Biochemist: How does a nanobody grip a surface that mixes a bulky tryptophan and other nonpolar groups with threonines and positive charges? That is the problem at this site on elicitin from Lagenidium giganteum.

The target sequence is: MKLSVVTFAAIGLMASGIHAWSEEPCVFFERNKITRALTKLWGNSDVVACSNDSGYDITTASAGPTDEQLRNMCELDACKRVIKFIVSKDLPDCVFTTPSGVAKNMKGEAADFGPTCDALK

The starting nanobody is: QVQLQESGGGLVQPGGSLRLSCAASGDTSNILAMGWYRQSPGKQRELVATIITDEGTYHVYSVKGRFTISRENAKNAWYLQMNSLKPEDTGVYYCHAFFDINANSWGQGTQVTVSS

Predicted complex (target, then binder):
Amino acid sequence: MKLSVVTFAAIGLMASGIHAWSEEPCVFFERNKITRALTKLWGNSDVVACSNDSGYDITTASAGPTDEQLRNMCELDACKRVIKFIVSKDLPDCVFTTPSGVAKNMKGEAADFGPTCDALK
Amino acid sequence: QVQLQESGGGLVQPGGSLRLSCAASGDTSNILAMGWYRQSPGKQRELVATIITDEGTYHVYSVKGRFTISRENAKNAWYLQMNSLKPEDTGVYYCHAFFDINANSWGQGTQVTVSS
């Protein structure tokens, strides 16, 4: 089941990341800032709990969560605290490309988590 | 690019000990986190222990007090000391290195079997 708000915003408009999020590649300084934030997540008890209970490990995953994993994350306080932490880092608004070729905007994905979970209710 | 090779796995009786070694080759100057994961039959890969480098300071995390991760400063190697092993510790153990948001390296894995 596809539950992304992005799907509704694609009515003749731009594709990924509704209007708020950049599609520009992360430059060196931006990549470093994101990398330092991710380093803080290793060993974090909320990250471990979120990974175990949702099936999605944000520190090692090469793609976004599946719909089922996302639903599970929306119901888990540990996952919500991890997302709140990431949002608090005020990460750069830019995209990096995963090994699978998928462009990701970590700032945007974290910021959209709450609205996405609300849409699933 | 960094290549990782595990060693030290094997068969051990409950209550025994094993020391796993991870040797890293290639450009290791930018490793920010290094660690060990395990995958038990029918389960997803899970973190066991990690050392995180933050501004020249090392921070150590281990899921169990029976397991200790360590690094040799002059070598591109880190270790997992596993004591008081239980049958539930059986699985494939992978070493891991994190360098950048898209730059993770994994070893091929070493089997640990805890059985009478």
């Amino acid at each position: 089941m596809k539950l992304s708000v992005v799907t509704f915003a694609a009515i003749g408009l731009m594709a990924s990341g509704i209007h708020a999020w950049s599609e520009e590649p992360c430059v060196f300084f931006e990549r470093n800032k994101i990398t330092r934030a991710l380093t803080k997540l290793w060993g974090n008890s909320d990250v471990v709990a979120c990974s175990n209970d949702s099936g999605y490990d944000i520190t090692t995953a090469s793609a976004g969560p599946t719909d089922e994993q996302l639903r599970n994350m929306c119901e888990l306080d540990a996952c919500k605290r991890v997302i709140k932490f990431i949002v608090s880092k005020d990460l750069p608004d830019c995209v990096f490309t995963t090994p699978s070729g998928v462009a990701k905007n970590m700032k945007g994905e974290a910021a959209d988590f709450g609205p996405t979970c609300d849409a699933l209710k | 690019q960094v290549q990782l090779q595990e060693s030290g796995g094997g068969l051990v009786q409950p209550g025994g000990s094993l020391r796993l070694s991870c040797a890293a080759s290639g450009d290791t100057s930018n490793i920010l986190a290094m660690g060990w994961y395990r995958q038990s039959p029918g389960k997803q890969r899970e973190l066991v222990a990690t050392i995180i480098t933050d501004e020249g300071t090392y921070h150590v995390y281990s899921v169990k007090g029976r397991f200790t991760i360590s690094r040799e400063n002059a070598k591109n190697a880190w270790y997992l000391q596993m004591n008081s092993l239980k049958p539930e510790d059986t699985g494939v153990y992978y070493c891991h290195a994190f360098f950048d948001i898209n730059a993770n390296s994994w070893g091929q894995g070493t089997q640990v079997t805890v059985s009478s």

Structural biologist: All structures and outcomes here are computed, and none is measured. Numbering is sequential along each chain, with no antibody scheme. Initially, binder Ala33, Ile52, His96 and Phe98 gather around target Trp42, while acidic binder residues pair with target Arg31, Arg36 and Lys40.

Biochemist: With that design as the reference, what does Tyr58→Phe in CDR2 do?

Structural biologist: It is computed to be unfavorable. Tyr58 has no stable contact with the target, and the variant cannot be placed reliably, so the contacts don't explain the cost of removing the hydroxyl.

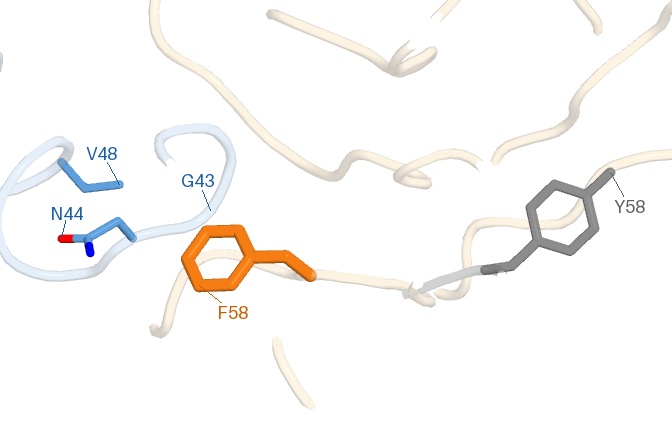
Tyr58→Phe is overlaid on the reference pose near target Gly43, Asn44 and Val48, with the old side chain gray, the new one orange and target residues blue. Dashes in these pictures mark polar contacts in a single prediction; a bond that most other predictions lack is treated as absent in the text.

Biochemist: And Thr50→Asn, in the same loop?

Structural biologist: The variant is less likely to bind, by the model. Thr50 only grazes target Trp42 and Gly43, and with asparagine no dependable binding mode emerges. A longer, more polar side chain may fit poorly beside the indole ring.

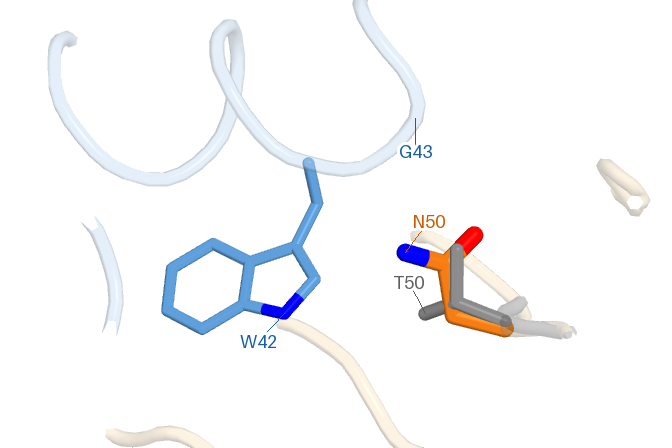
Thr50→Asn is overlaid on the reference pose beside target Trp42 and Gly43.

Biochemist: What about Asp100→Val in CDR3?

Structural biologist: The predicted effect is negative. Asp100 forms a salt bridge with target Arg31 and a hydrogen bond to target Thr35. Valine's side chain can make neither, which may be why the variant's placement is uncertain.

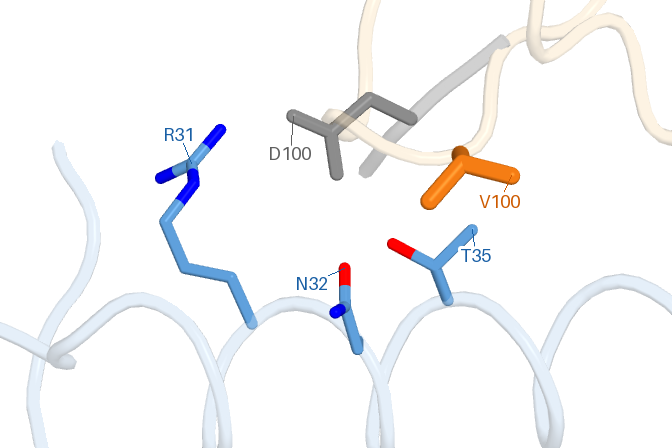
Asp100→Val is overlaid on the reference pose with target Arg31, Asn32 and Thr35.

Biochemist: How does Asn104→His, further along CDR3, fare?

Structural biologist: It is predicted to bind more tightly and becomes the reference. Asparagine merely brushes target Trp42 and Thr59, whereas histidine rests against target Trp42 and Thr60. The ring's broader surface seems to outweigh a lost hydrogen bond from binder Asn102 to the backbone of target Thr97.

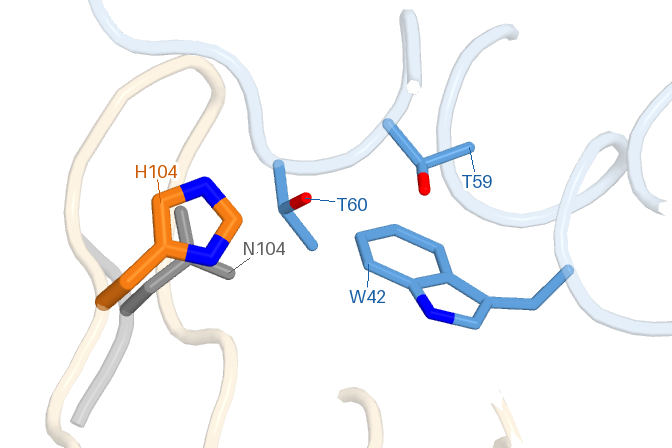
Asn104→His is shown with target Trp42, Thr59 and Thr60.

Biochemist: On that background, what comes of Thr50→Ile?

Structural biologist: It is computed to be strongly unfavorable. Thr50 now lies against target Trp42, and the isoleucine variant has no trustworthy pose. Since asparagine and isoleucine are both larger than threonine, space may be limiting whatever the polarity.

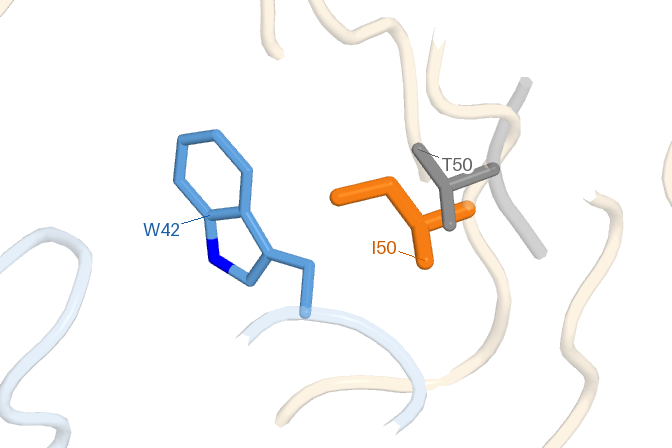
Thr50→Ile is shown beside target Trp42.

Biochemist: What does Asn102→Ser do in CDR3?

Structural biologist: Its predicted effect is positive, and it joins His104 in the reference. Asparagine leans on target Phe96 and Pro99; serine instead hydrogen-bonds to target Arg31 and restores the bond to the Thr97 backbone. The short side chain probably positions its polar group better. Nearby, binder Asp100 trades its hydrogen bond to target Thr35 for packing, and binder His104 exchanges target Thr60 for Pro99.

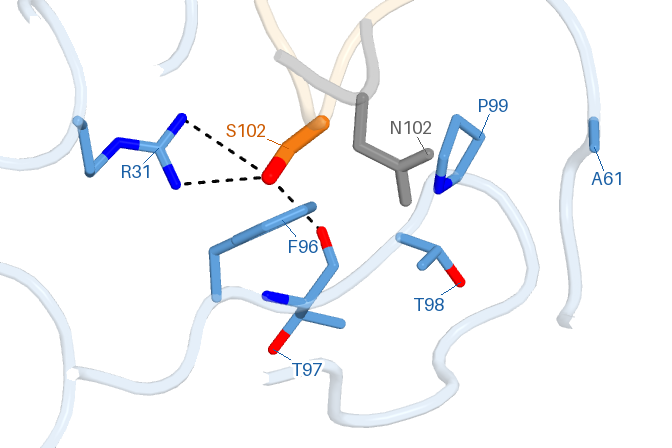
Asn102→Ser appears among target Arg31, Ala61, Phe96, Thr97, Thr98 and Pro99.

Biochemist: And Ala33→Val, in CDR1?

Structural biologist: This variant is more likely to bind, by the model, so the reference takes on Val33 too. Valine keeps alanine's contact with target Trp42 and also reaches target Thr39, plausibly filling spare room with its extra methyl groups. Binder Tyr61 meanwhile loses touch with target Val48.

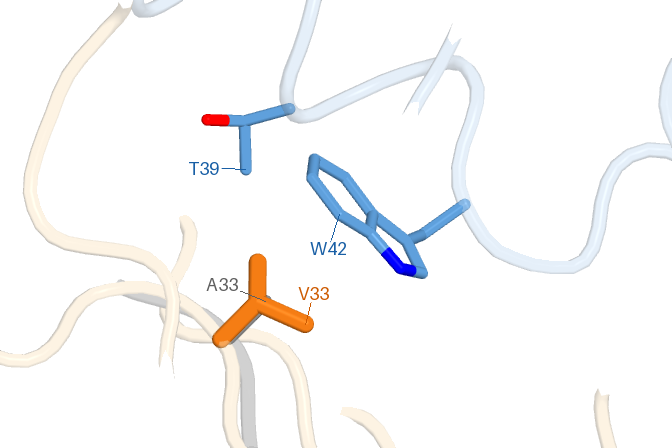
Ala33→Val is shown with target Thr39 and Trp42.

Biochemist: What happens with Ala103→Leu in CDR3?

Structural biologist: The predicted effect is neutral, so alanine stays. Either residue only skims target Pro99, and the added bulk finds nothing new to hold.

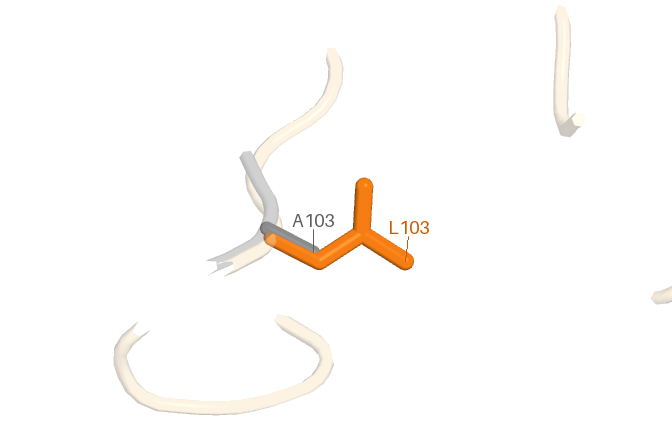
Ala103→Leu is shown with no target residue close enough to draw.

Biochemist: How about Ile101→Val in that loop?

Structural biologist: It is predicted to bind about as tightly, and isoleucine is retained. Valine gives up contact with target Arg31 but still meets target Ile34, Thr35 and Phe96, and its backbone still hydrogen-bonds to Thr35. Those shared interactions appear sufficient.

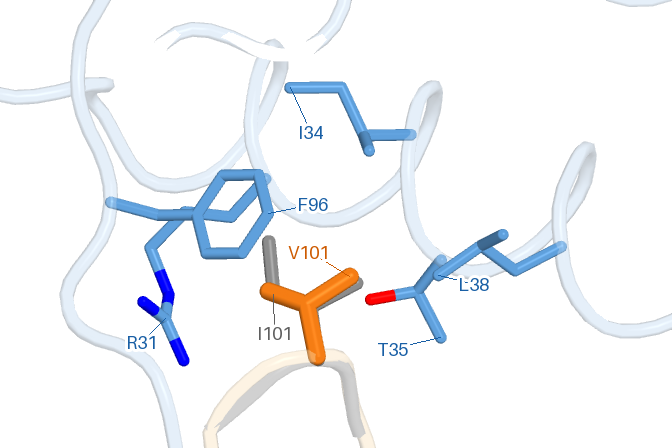
Ile101→Val appears among target Arg31, Ile34, Thr35, Leu38 and Phe96.

Biochemist: And Thr53→Ser in CDR2?

Structural biologist: It is computed to be neutral and is not carried forward. Neither residue engages the target consistently, so the methyl group seems to matter little.

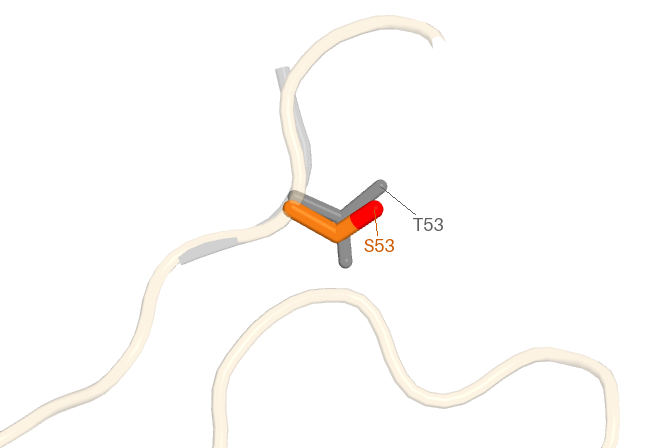
Thr53→Ser is shown with no target residue within drawing range.

Biochemist: What is the result for Asp100→Tyr?

Structural biologist: The variant is predicted to bind more weakly. Tyrosine reaches target Phe28 and Asn32, giving up the salt bridge to Arg31 and the contact with Thr35. Binder Ser102 gains interactions with target Thr35 and Phe96, but binder Ile101 loses target Arg31 and Ile34. Together with the valine result, this suggests that the negative charge matters.

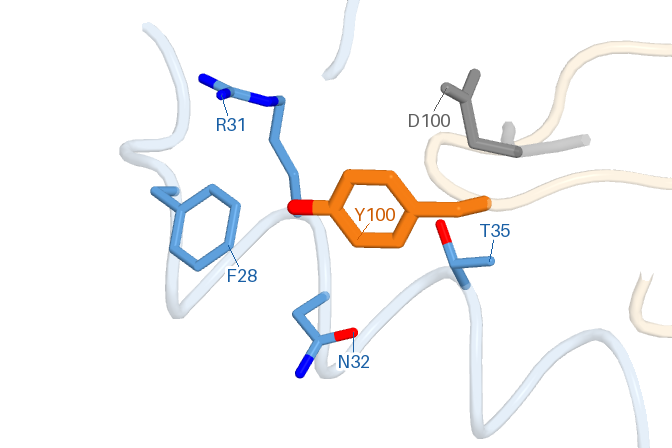
Asp100→Tyr is shown with target Phe28, Arg31, Asn32 and Thr35.

Biochemist: How does His104→Phe compare with the reference?

Structural biologist: It is about equally likely to bind, by the model, so histidine remains. Phenylalanine keeps target Pro99 but swaps Trp42 for Ser62, while binder His96 moves from target Trp42 to Thr60. A flat ring may count for more here than histidine's particular chemistry.

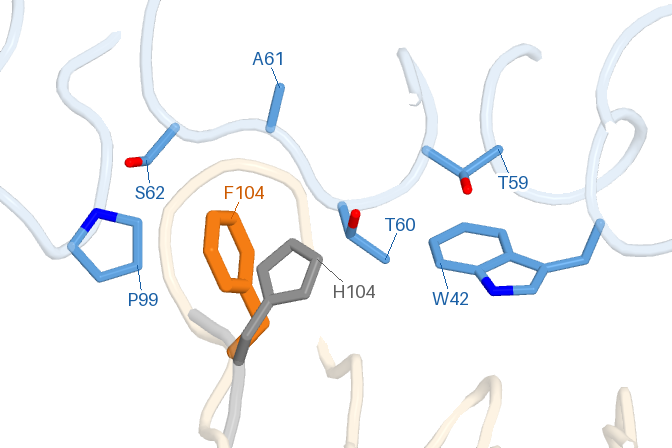
His104→Phe appears with target Trp42, Thr59, Thr60, Ala61, Ser62 and Pro99.

Biochemist: What about His96→Arg, at the base of CDR3?

Structural biologist: The predicted effect is strongly negative. Histidine sits against target Trp42, whereas arginine finds no lasting partner and the nanobody shifts. Binder Val33 loses target Trp42, and binder Gln44 loses target Ser51 and Gly55. New contacts with target Thr35, Arg36 and Gly43 apparently cannot compensate. A long, charged chain is probably a poor substitute for the compact ring.

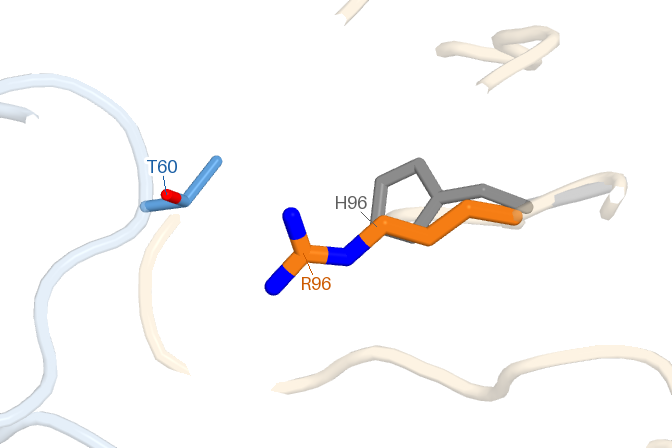
His96→Arg is shown near target Thr60, with the old binder overlaid on the new pose.

Biochemist: And Phe98→His, also in CDR3?

Structural biologist: That variant is predicted to bind much more weakly. Phenylalanine spans target Thr35, Leu38 and Trp42, but histidine holds only Trp42. The smaller, more polar ring seems to cover this patch poorly, and a salt bridge gained between binder Glu55 and target Arg36 does not rescue it.

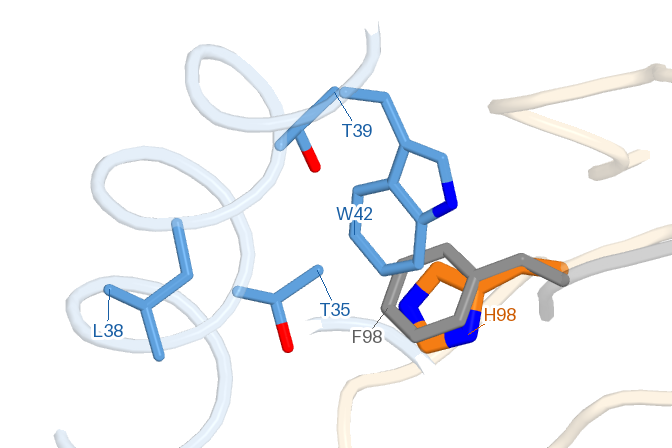
Phe98→His is shown with target Thr35, Leu38, Thr39 and Trp42.

Biochemist: What does Leu32→Phe do in CDR1?

Structural biologist: The mutation is computed to be unfavorable. Leucine lightly touches target Thr35, Arg36 and Thr39, while phenylalanine settles onto Thr35. The contacts offer no clear reason for the decline.

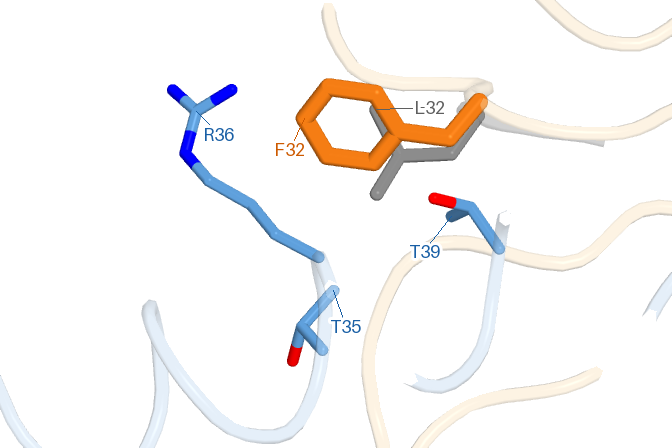
Leu32→Phe appears beside target Thr35, Arg36 and Thr39.

Biochemist: How does Phe98→Ile fare?

Structural biologist: It is far less likely to bind, by the model. Like histidine, isoleucine keeps target Trp42 but loses Thr35 and Leu38. Binder Ser102 also loses its hydrogen bond to target Arg31, although binder Gln44 gains one to the target Gly55 backbone and binder Ile52 meets target Thr39. Hydrophobicity alone seems insufficient without phenylalanine's reach and shape.

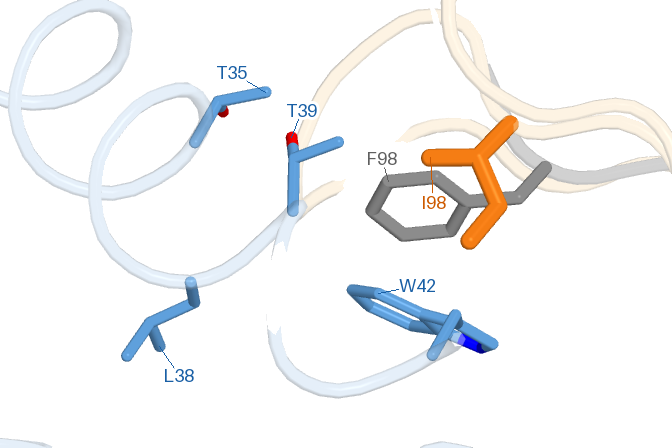
Phe98→Ile is shown with target Thr35, Leu38, Thr39 and Trp42.

Biochemist: Which design is best overall?

Structural biologist: The one carrying Ala33→Val + Asn102→Ser + Asn104→His. It is far more likely to bind than the starting nanobody, by the model, and its interface is predicted with confidence.

Its sequence is: QVQLQESGGGLVQPGGSLRLSCAASGDTSNILVMGWYRQSPGKQRELVATIITDEGTYHVYSVKGRFTISRENAKNAWYLQMNSLKPEDTGVYYCHAFFDISAHSWGQGTQVTVSS

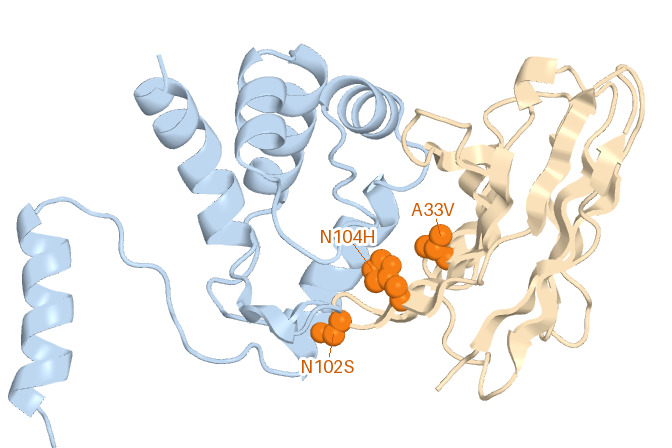
The final complex shows the target in pale blue and the binder in pale orange, with the side chains that differ from the start as orange spheres.

Biochemist: So what does this target want from a binder?

Structural biologist: The predictions favor a closely fitted cluster around target Trp42: valine at binder position 33, a small threonine at 50, Ile52, His96, phenylalanine at 98 and a ring at 104, either histidine or phenylalanine. Beside it, they favor aspartate at 100 for target Arg31, a branched nonpolar residue at 101, and serine at 102 to hydrogen-bond with target Arg31 and the Thr97 backbone. The binder's framework adds contacts through Tyr37, Gln44, Tyr61 and Trp106, though no variant tests them.

They disfavor enlarging binder Thr50, putting arginine at 96, shrinking Phe98, removing the charge at 100, and placing phenylalanine at 32 or 58. Extra bulk appears to pay where it reaches more target surface while leaving the Trp42 cluster and the Arg31 salt bridge intact.